# A nanobody against ribosomal protein uL18

Our target was large ribosomal subunit protein uL18 from Hydrogenobaculum sp.

Target sequence: MKLTREEKRIKRHRRIRKKISGTASRPRLCMYRSLNAFYASLVDDITGNAILTVSSLGKEYVDATGKRGGKSIEAVQKVAEILVQKAKEKGIDKAVFDRSGYLYHGKVKAFAEKCRELGLIN

Starting nanobody, numbered sequentially along the chain: QVQLVESGGGLVQPGGSLRLSCVASGFTSDEFFINAMGWFRQAPGKEREGLSRISRDGSSTTSYSDSVKGRFTISRDNAKNTVYLQMNSLKPEDTAVYYCARGLDLPEDRVMWLYWGQGTQVTVSS

Predicted complex (target, then binder):
């Protein structure tokens, strides 16, 4: 039986998670791409809870762009901007980047590079 | 700040019933997309077990674990930001701490669970 694309991503993500963990002071920055939207979260793996989550479906994104949804380069960069702003408001300076089982190119790279530009990740 | 608070746990005799409630608060309009709810439990010395989940629209309730299917029913009241677990025909092996969770629906009937309650104890014994 052939694994679906999503099943393959999850398998890769499990391997990543063996090496990457977040805390309240330096949370894990992870993401997910659906058909029509992009999601990013800062996760405290000690408690198991997200500290915050931002999406191209969220109100702040819609207010800033006039669009609901999307996962273009511009969309993921706007999600990154909102996420970094909210992280700073919560006193979070740095996060550990988790590529979440995606390959590091295209939209994933654009998201990560924006977060790096804004100082959240190395 | 997002909080999930469970209630309705307690001591009940075998064969009895309990109804758990979980109220979500602190969600802003920015987080409407985090709308899947579910129930889990963890007995002493065991791994946490997923019991049931329910989507925002309620019509796509996707699973009950085999251990509770037919005995437990999940439901939600979106106006009150509350999810319920009706537990019937309780057995001693249902003794556990019960947790609610809230998360993001993913493809293939998966959920990314982002927020967890503190738990409520259910004890089934004579």
């Amino acid at each position: 039986m052939k694994l679906t694309r999503e099943e393959k991503r999850i398998k890769r993500h499990r391997r990543i998670r063996k090496k990457i963990s977040g805390t309240a002071s330096r949370p894990r920055l992870c993401m997910y791409r659906s058909l029509n939207a992009f999601y990013a979260s800062l996760v405290d793996d000690i408690t198991g809870n997200a500290i915050l989550t931002v999406s191209s479906l969220g109100k702040e994104y819609v207010d800033a762009t006039g669009k609901r949804g999307g996962k273009s380069i511009e969309a993921v960069q706007k999600v990154a901007e909102i996420l970094v702003q909210k992280a700073k408001e919560k006193g979070i300076d740095k996060a550990v980047f988790d590529r979440s089982g995606y390959l590091y190119h295209g939209k994933v790279k654009a998201f990560a590079e924006k977060c790096r530009e804004l100082g959240l990740i190395n | 700040q997002v909080q999930l608070v469970e209630s309705g746990g307690g001591l009940v005799q075998p064969g009895g019933s309990l109804r758990l409630s979980c109220v979500a608060s602190g969600f802003t309009s920015d987080e409407f997309f985090i709308n899947a709810m579910g129930w889990f439990r963890q007995a002493p010395g065991k791994e946490r077990e997923g019991l049931s989940r329910i989507s925002r629209d309620g019509s796509s309730t996707t699973s009950y674990s085999d251990s509770v299917k037919g005995r437990f029913t999940i439901s939600r009241d979106n106006a009150k930001n509350t999810v319920y677990l009706q537990m019937n025909s309780l057995k001693p092996e249902d003794t556990a701490v019960y947790y609610c969770a809230r998360g993001l629906d993913l493809p293939e009937d998966r959920v990314m669970w982002l927020y967890w309650g503190q738990g409520t104890q259910v004890t089934v014994s004579s």

Every structure and binding outcome here was predicted by computer, not measured.

## 1. Serine in place of Tyr115

In silico, serine in place of Tyr115, in the binder's CDR3, sharply lowered affinity. The tyrosine had rested against target Ala50, and without it no reliable complex emerged. Serine was probably too small to cover that surface.

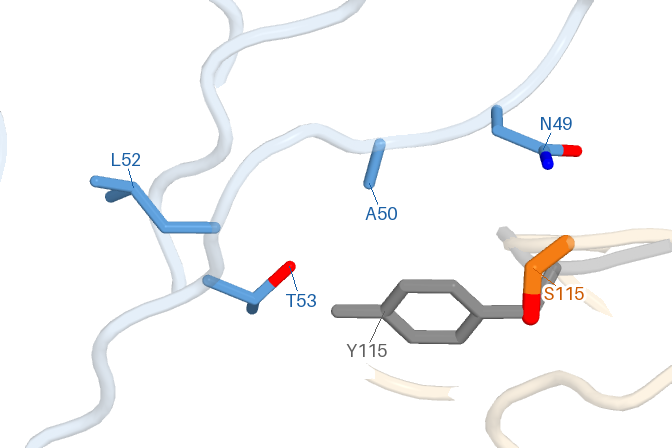
Serine (orange) in place of Tyr115 (gray), overlaid on the parent's pose, with target Asn49, Ala50, Leu52 and Thr53 (blue). Each close-up shows one of several predicted models, with close polar atoms joined by dashes; the text goes by what most predictions agree on, which may be fewer bonds.

## 2. Glutamine in place of Ser29

Glutamine in place of CDR1's Ser29, versus the parent sequence, was roughly a tie in predicted binding. Serine had grazed target Lys59, and the longer glutamine settled against it, to no clear benefit. Serine stayed.

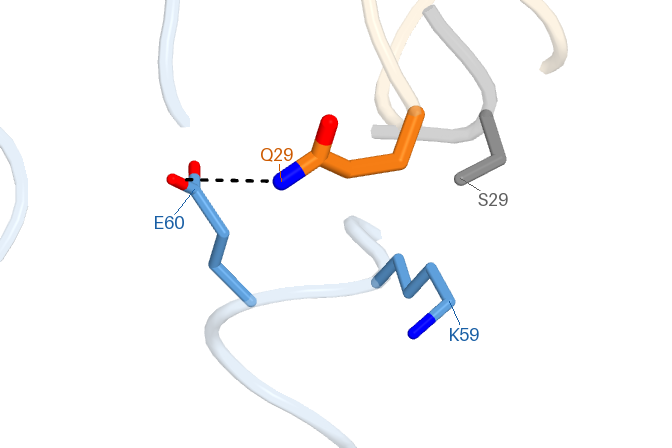
Glutamine in place of Ser29, with target Lys59 and Glu60.

## 3. Isoleucine in place of Leu104 and Met112

Isoleucine in place of both Leu104 and Met112 made the modelled binder stickier. These CDR3 positions kept their respective target partners, Tyr39 and Tyr32. Meanwhile, binder Leu106 gained contact with target Tyr39, and binder Leu114 with target Thr53. Perhaps the loop sat more snugly, though we cannot credit either swap alone. Both entered the parent sequence.

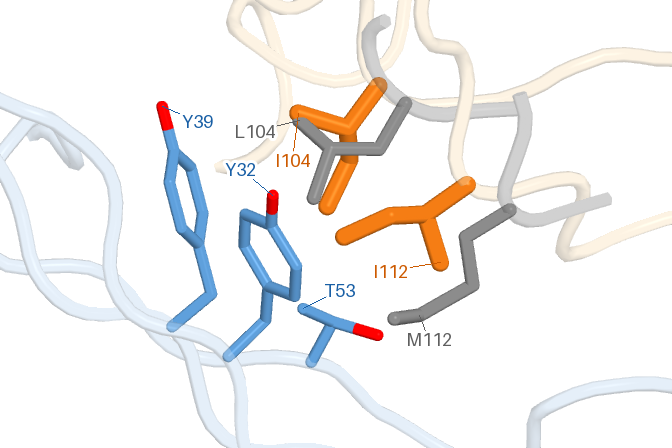
Isoleucine in place of Leu104 and Met112, with target Tyr32, Tyr39 and Thr53.

## 4. Phenylalanine in place of Ile104

Phenylalanine in place of Ile104 appeared to impair predicted binding severely. Isoleucine had lain against target Tyr39, whereas this variant found no convincing fit. Both side chains are hydrophobic, so the likely trouble was the ring's size or shape.

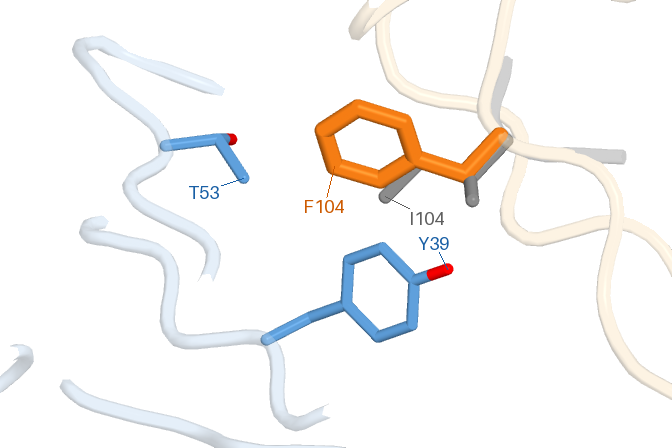
Phenylalanine in place of Ile104, overlaid on the parent's pose, with target Tyr39 and Thr53.

## 5. Glutamate in place of Phe32

With glutamate in place of CDR1's Phe32, the complex was predicted to form more readily. The ring had touched target Leu57 and Arg68, yet glutamate made no lasting contact, so contacts alone did not explain the gain. A negative charge may have suited the neighbourhood of Arg68. This variant became the parent sequence.

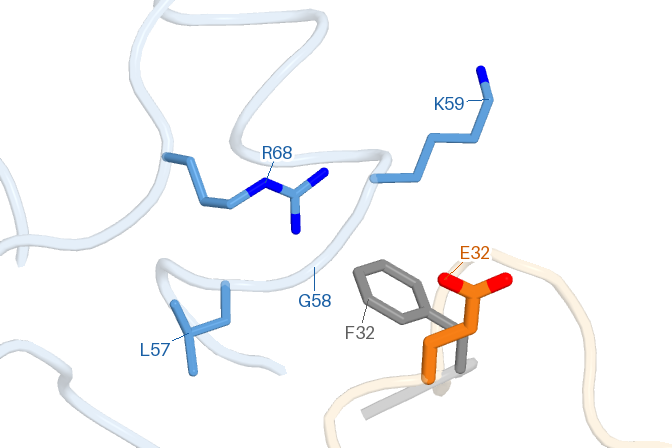
Glutamate in place of Phe32, with target Leu57, Gly58, Lys59 and Arg68.

## 6. Methionine in place of Phe33

In silico, methionine in place of CDR1's Phe33 greatly lowered affinity. The ring had spanned target Tyr39, Thr53, Val54, Ser55, Leu57 and Gly58, where strands meet a loop. Methionine kept only Tyr39 and Leu57, and binder Leu114 lost target Thr53. A flexible chain apparently could not replace a broad, flat ring.

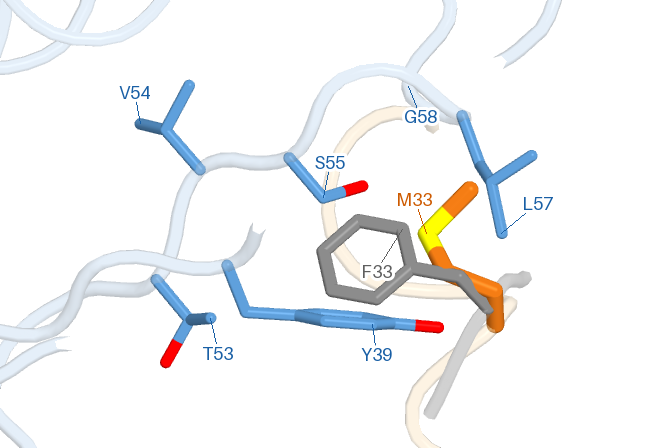
Methionine in place of Phe33, with target Tyr39, Thr53, Val54, Ser55, Leu57 and Gly58.

## 7. Arginine in place of Asp30, histidine in place of Leu114

Arginine in place of Asp30 and histidine in place of Leu114 left the parent sequence with a large predicted advantage. Asp30 had touched target Lys59 and Glu60, hydrogen-bonding to the latter's backbone despite their like charges. Leu114 had shared a backbone hydrogen bond with target Ala50 and leaned on Ala50 and Thr53. The variant could not be placed reliably, and either swap might have been responsible.

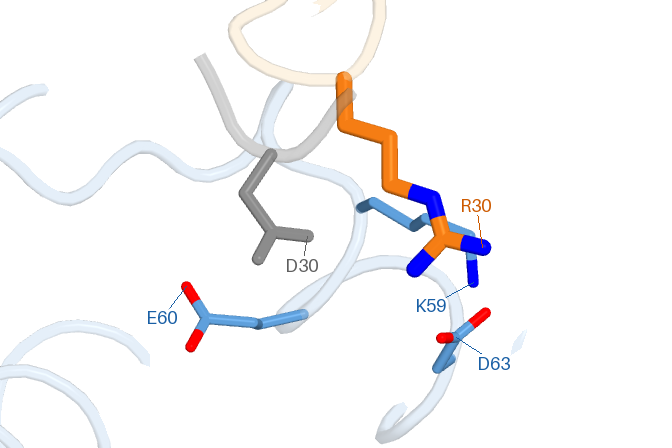
Arginine in place of Asp30, overlaid on the parent's pose, with target Lys59, Glu60 and Asp63.

## 8. Tyrosine in place of Glu108, serine in place of Tyr115

Tyrosine in place of Glu108 and serine in place of Tyr115 made the modelled binder far less sticky. Glu108 had touched Glu6 on a target helix, while Tyr115 had covered target Ala50 and hydrogen-bonded to Thr53. No dependable complex remained. The serine swap had already done badly alone, so we learned little about position 108.

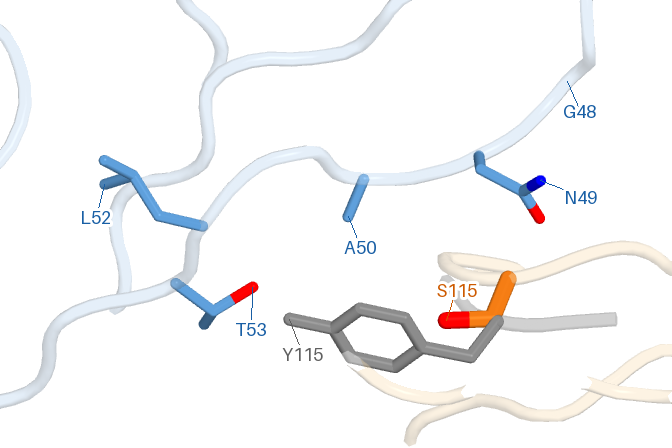
Serine in place of Tyr115, with target Gly48, Asn49, Ala50, Leu52 and Thr53.

## 9. Asparagine in place of Leu114

Asparagine in place of CDR3's Leu114 appeared to impair computed binding. The backbone hydrogen bond to target Ala50 survived, but packing against Ala50 and Thr53 vanished, although binder Ile34 now reached Thr53. This suggested that leucine's nonpolar side chain added something beyond the backbone pairing.

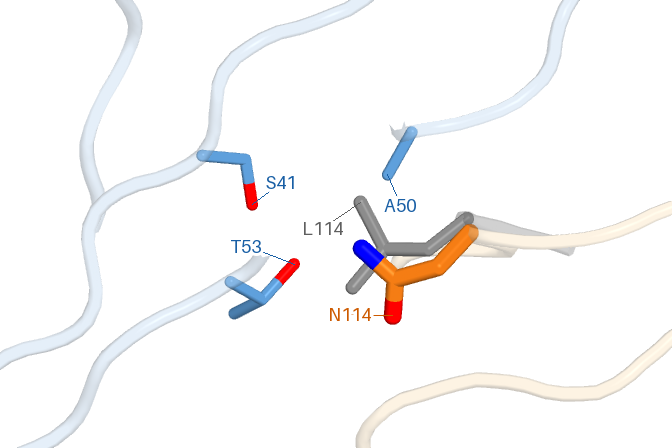
Asparagine in place of Leu114, with target Ser41, Ala50 and Thr53.

## 10. Arginine in place of Phe33, isoleucine in place of Leu114

With arginine in place of Phe33 and isoleucine in place of Leu114, the complex was predicted to form far less readily. Both original residues had met the target strand at Thr53, and the variant had no trustworthy placement. Disturbing both sides of that patch may have been too much, but this variant could not separate the swaps.

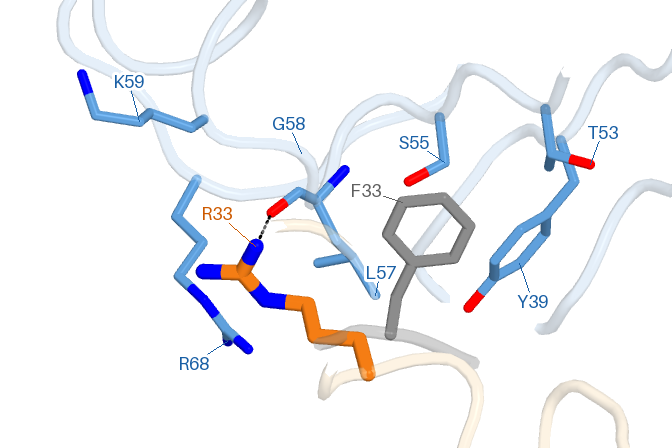
Arginine in place of Phe33, with target residues including Tyr39, Thr53, Leu57 and Arg68.

## 11. Phenylalanine in place of Ser29, valine in place of Phe33

In silico, phenylalanine in place of Ser29 and valine in place of Phe33 lowered affinity steeply. The new ring met target Lys59, while valine retained only target Leu57. The binder shifted, and its Ile104 took over from Leu106 against target Tyr32. A ring added elsewhere in CDR1 seemingly could not make up for the one removed.

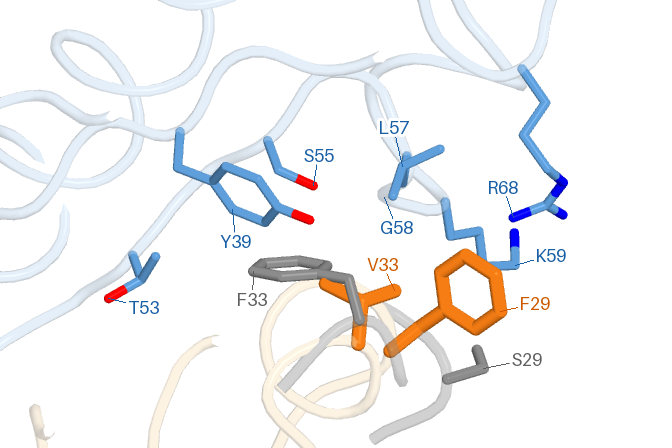
Phenylalanine in place of Ser29 and valine in place of Phe33, with target residues including Tyr39, Leu57 and Lys59.

## 12. Threonine in place of Arg110

Threonine in place of CDR3's Arg110, set against the parent sequence, left the predicted advantage with the parent. Arginine had lain against target Ile10, whereas threonine held no steady contact. Reach may have mattered, since arginine's long carbon stem can pack against hydrophobic neighbours.

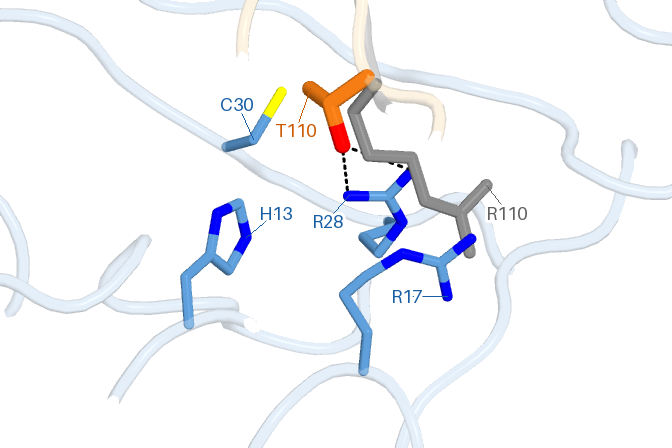
Threonine in place of Arg110, the parent overlaid on the variant's pose, with target His13, Arg17, Arg28 and Cys30.

## 13. Glycine in place of Phe33

Glycine in place of Phe33 rendered the modelled binder much less sticky. With no side chain, it merely brushed target Tyr39. Binder Ser29, Ile34 and Ile104 picked up target Lys59, Thr53 and Tyr32, respectively, while binder Leu106 lost Tyr32. Those scattered gains apparently fell well short of replacing the ring.

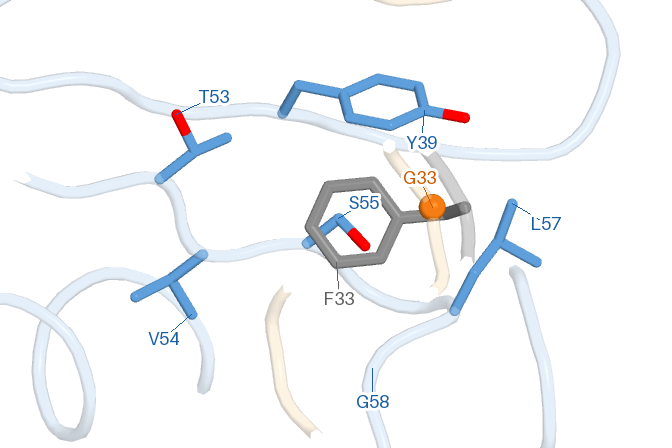
Glycine in place of Phe33, with target Tyr39, Thr53, Val54, Ser55, Leu57 and Gly58.

## 14. Arginine in place of Phe33

Arginine in place of Phe33, now alone, appeared to impair predicted binding. It touched target Leu57 and made a backbone hydrogen bond to Tyr39, but gave up the broad packing and brought positive charge near target Arg68. Binder Leu114 also lost target Thr53.

The setback was milder than methionine's or glycine's, perhaps because binder Glu31 now hydrogen-bonded to Thr53's backbone and binder Ser29 met target Lys59. It was also milder than in variant 10, suggesting that isoleucine at 114 had added harm there.

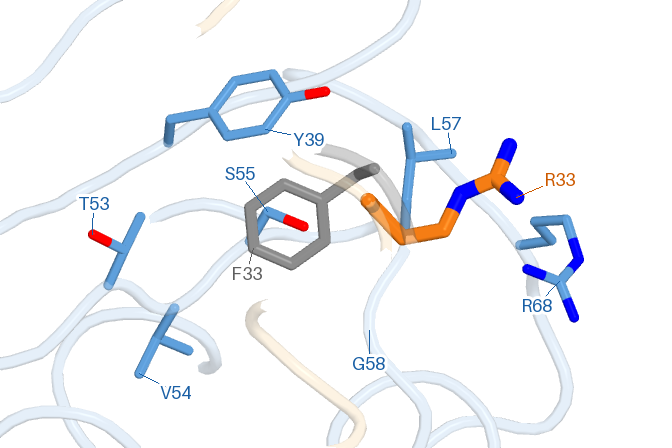
Arginine in place of Phe33, with target residues including Tyr39, Thr53, Leu57 and Arg68.

## 15. Leucine in place of Ile104, arginine in place of Ile112

With leucine in place of Ile104 and arginine in place of Ile112, the modelled complex formed far less readily. The isoleucines had met target Tyr39 and Tyr32, and no credible arrangement survived their replacement. Leucine had been accommodated in the starting design, making the charged arginine the likelier cause, though it was never tested alone.

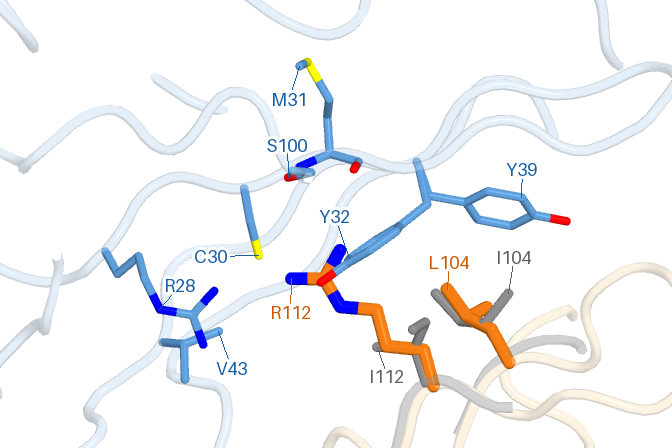
Leucine in place of Ile104 and arginine in place of Ile112, overlaid on the parent's pose, with target residues including Tyr32 and Tyr39.

## 16. Aspartate in place of Phe33

In silico, aspartate in place of Phe33 drastically lowered affinity. The ring's spread across target Tyr39 and the neighbouring strand and loop gave way to an uncertain placement. Short and charged, aspartate would probably cover little of this patch and be costly to bury.

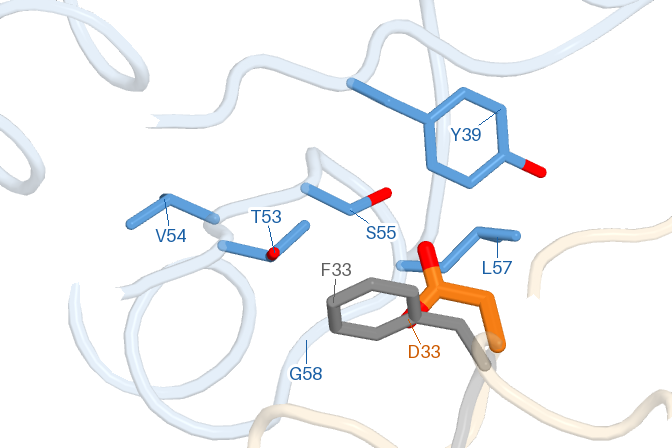
Aspartate in place of Phe33, overlaid on the parent's pose, with target residues including Tyr39, Thr53 and Leu57.

## 17. Lysine in place of Pro107

Lysine in place of CDR3's Pro107, versus the parent sequence, gave the variant the predicted advantage. Proline had touched target Ser34, while lysine had no stable partner, so its contacts offered no explanation. Removing proline's backbone constraint may have let the loop settle. The swap was kept.

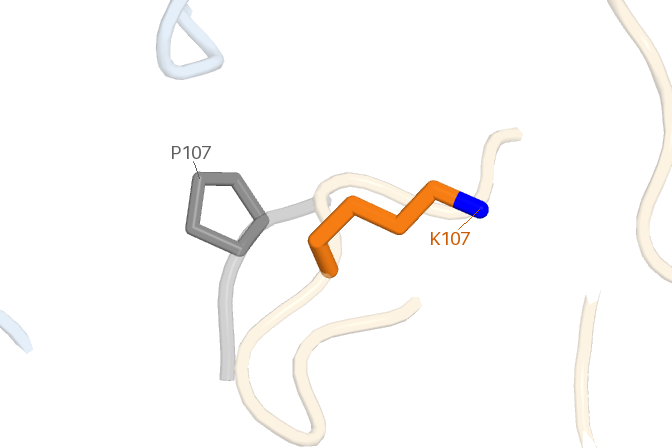
Lysine in place of Pro107, the parent overlaid on the variant's pose.

## What this target wanted from a binder

Variant 17 was the best overall, with far better predicted binding than the start. It carried Glu32, Ile104, Lys107 and Ile112.

Final sequence: QVQLVESGGGLVQPGGSLRLSCVASGFTSDEEFINAMGWFRQAPGKEREGLSRISRDGSSTTSYSDSVKGRFTISRDNAKNTVYLQMNSLKPEDTAVYYCARGIDLKEDRVIWLYWGQGTQVTVSS

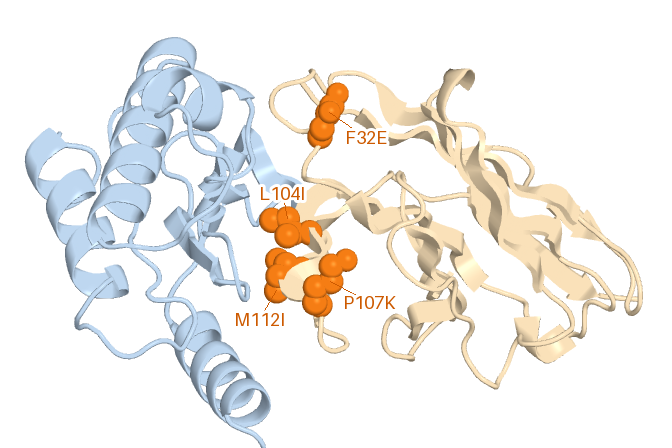
The final complex, with the target pale blue, the binder pale orange and side chains that differ from the start as orange spheres.

So what did the predictions favor? In CDR1, they favored phenylalanine at 33, spread across target Tyr39 and the strand and loop from Thr53 to Gly58. Every replacement fared worse, though no other aromatic was tried.

In CDR3, they favored aliphatic side chains at 104, 106 and 112 against target Tyr32 and Tyr39, with leucine at 114 and tyrosine at 115 over target Ala50 and Thr53. Backbone hydrogen bonds joined binder Leu114 and framework Trp116 to target Ala50 and Asn49. Arginine was preferred at 110, where it ended in a salt bridge with target Glu6.

The predictions argued against a bulky ring at 104, a small residue at 115, and polar replacements for the main packing residues. Charged swaps were favored at binder positions 32 and 107, where the new side chains had no steady hold on the target.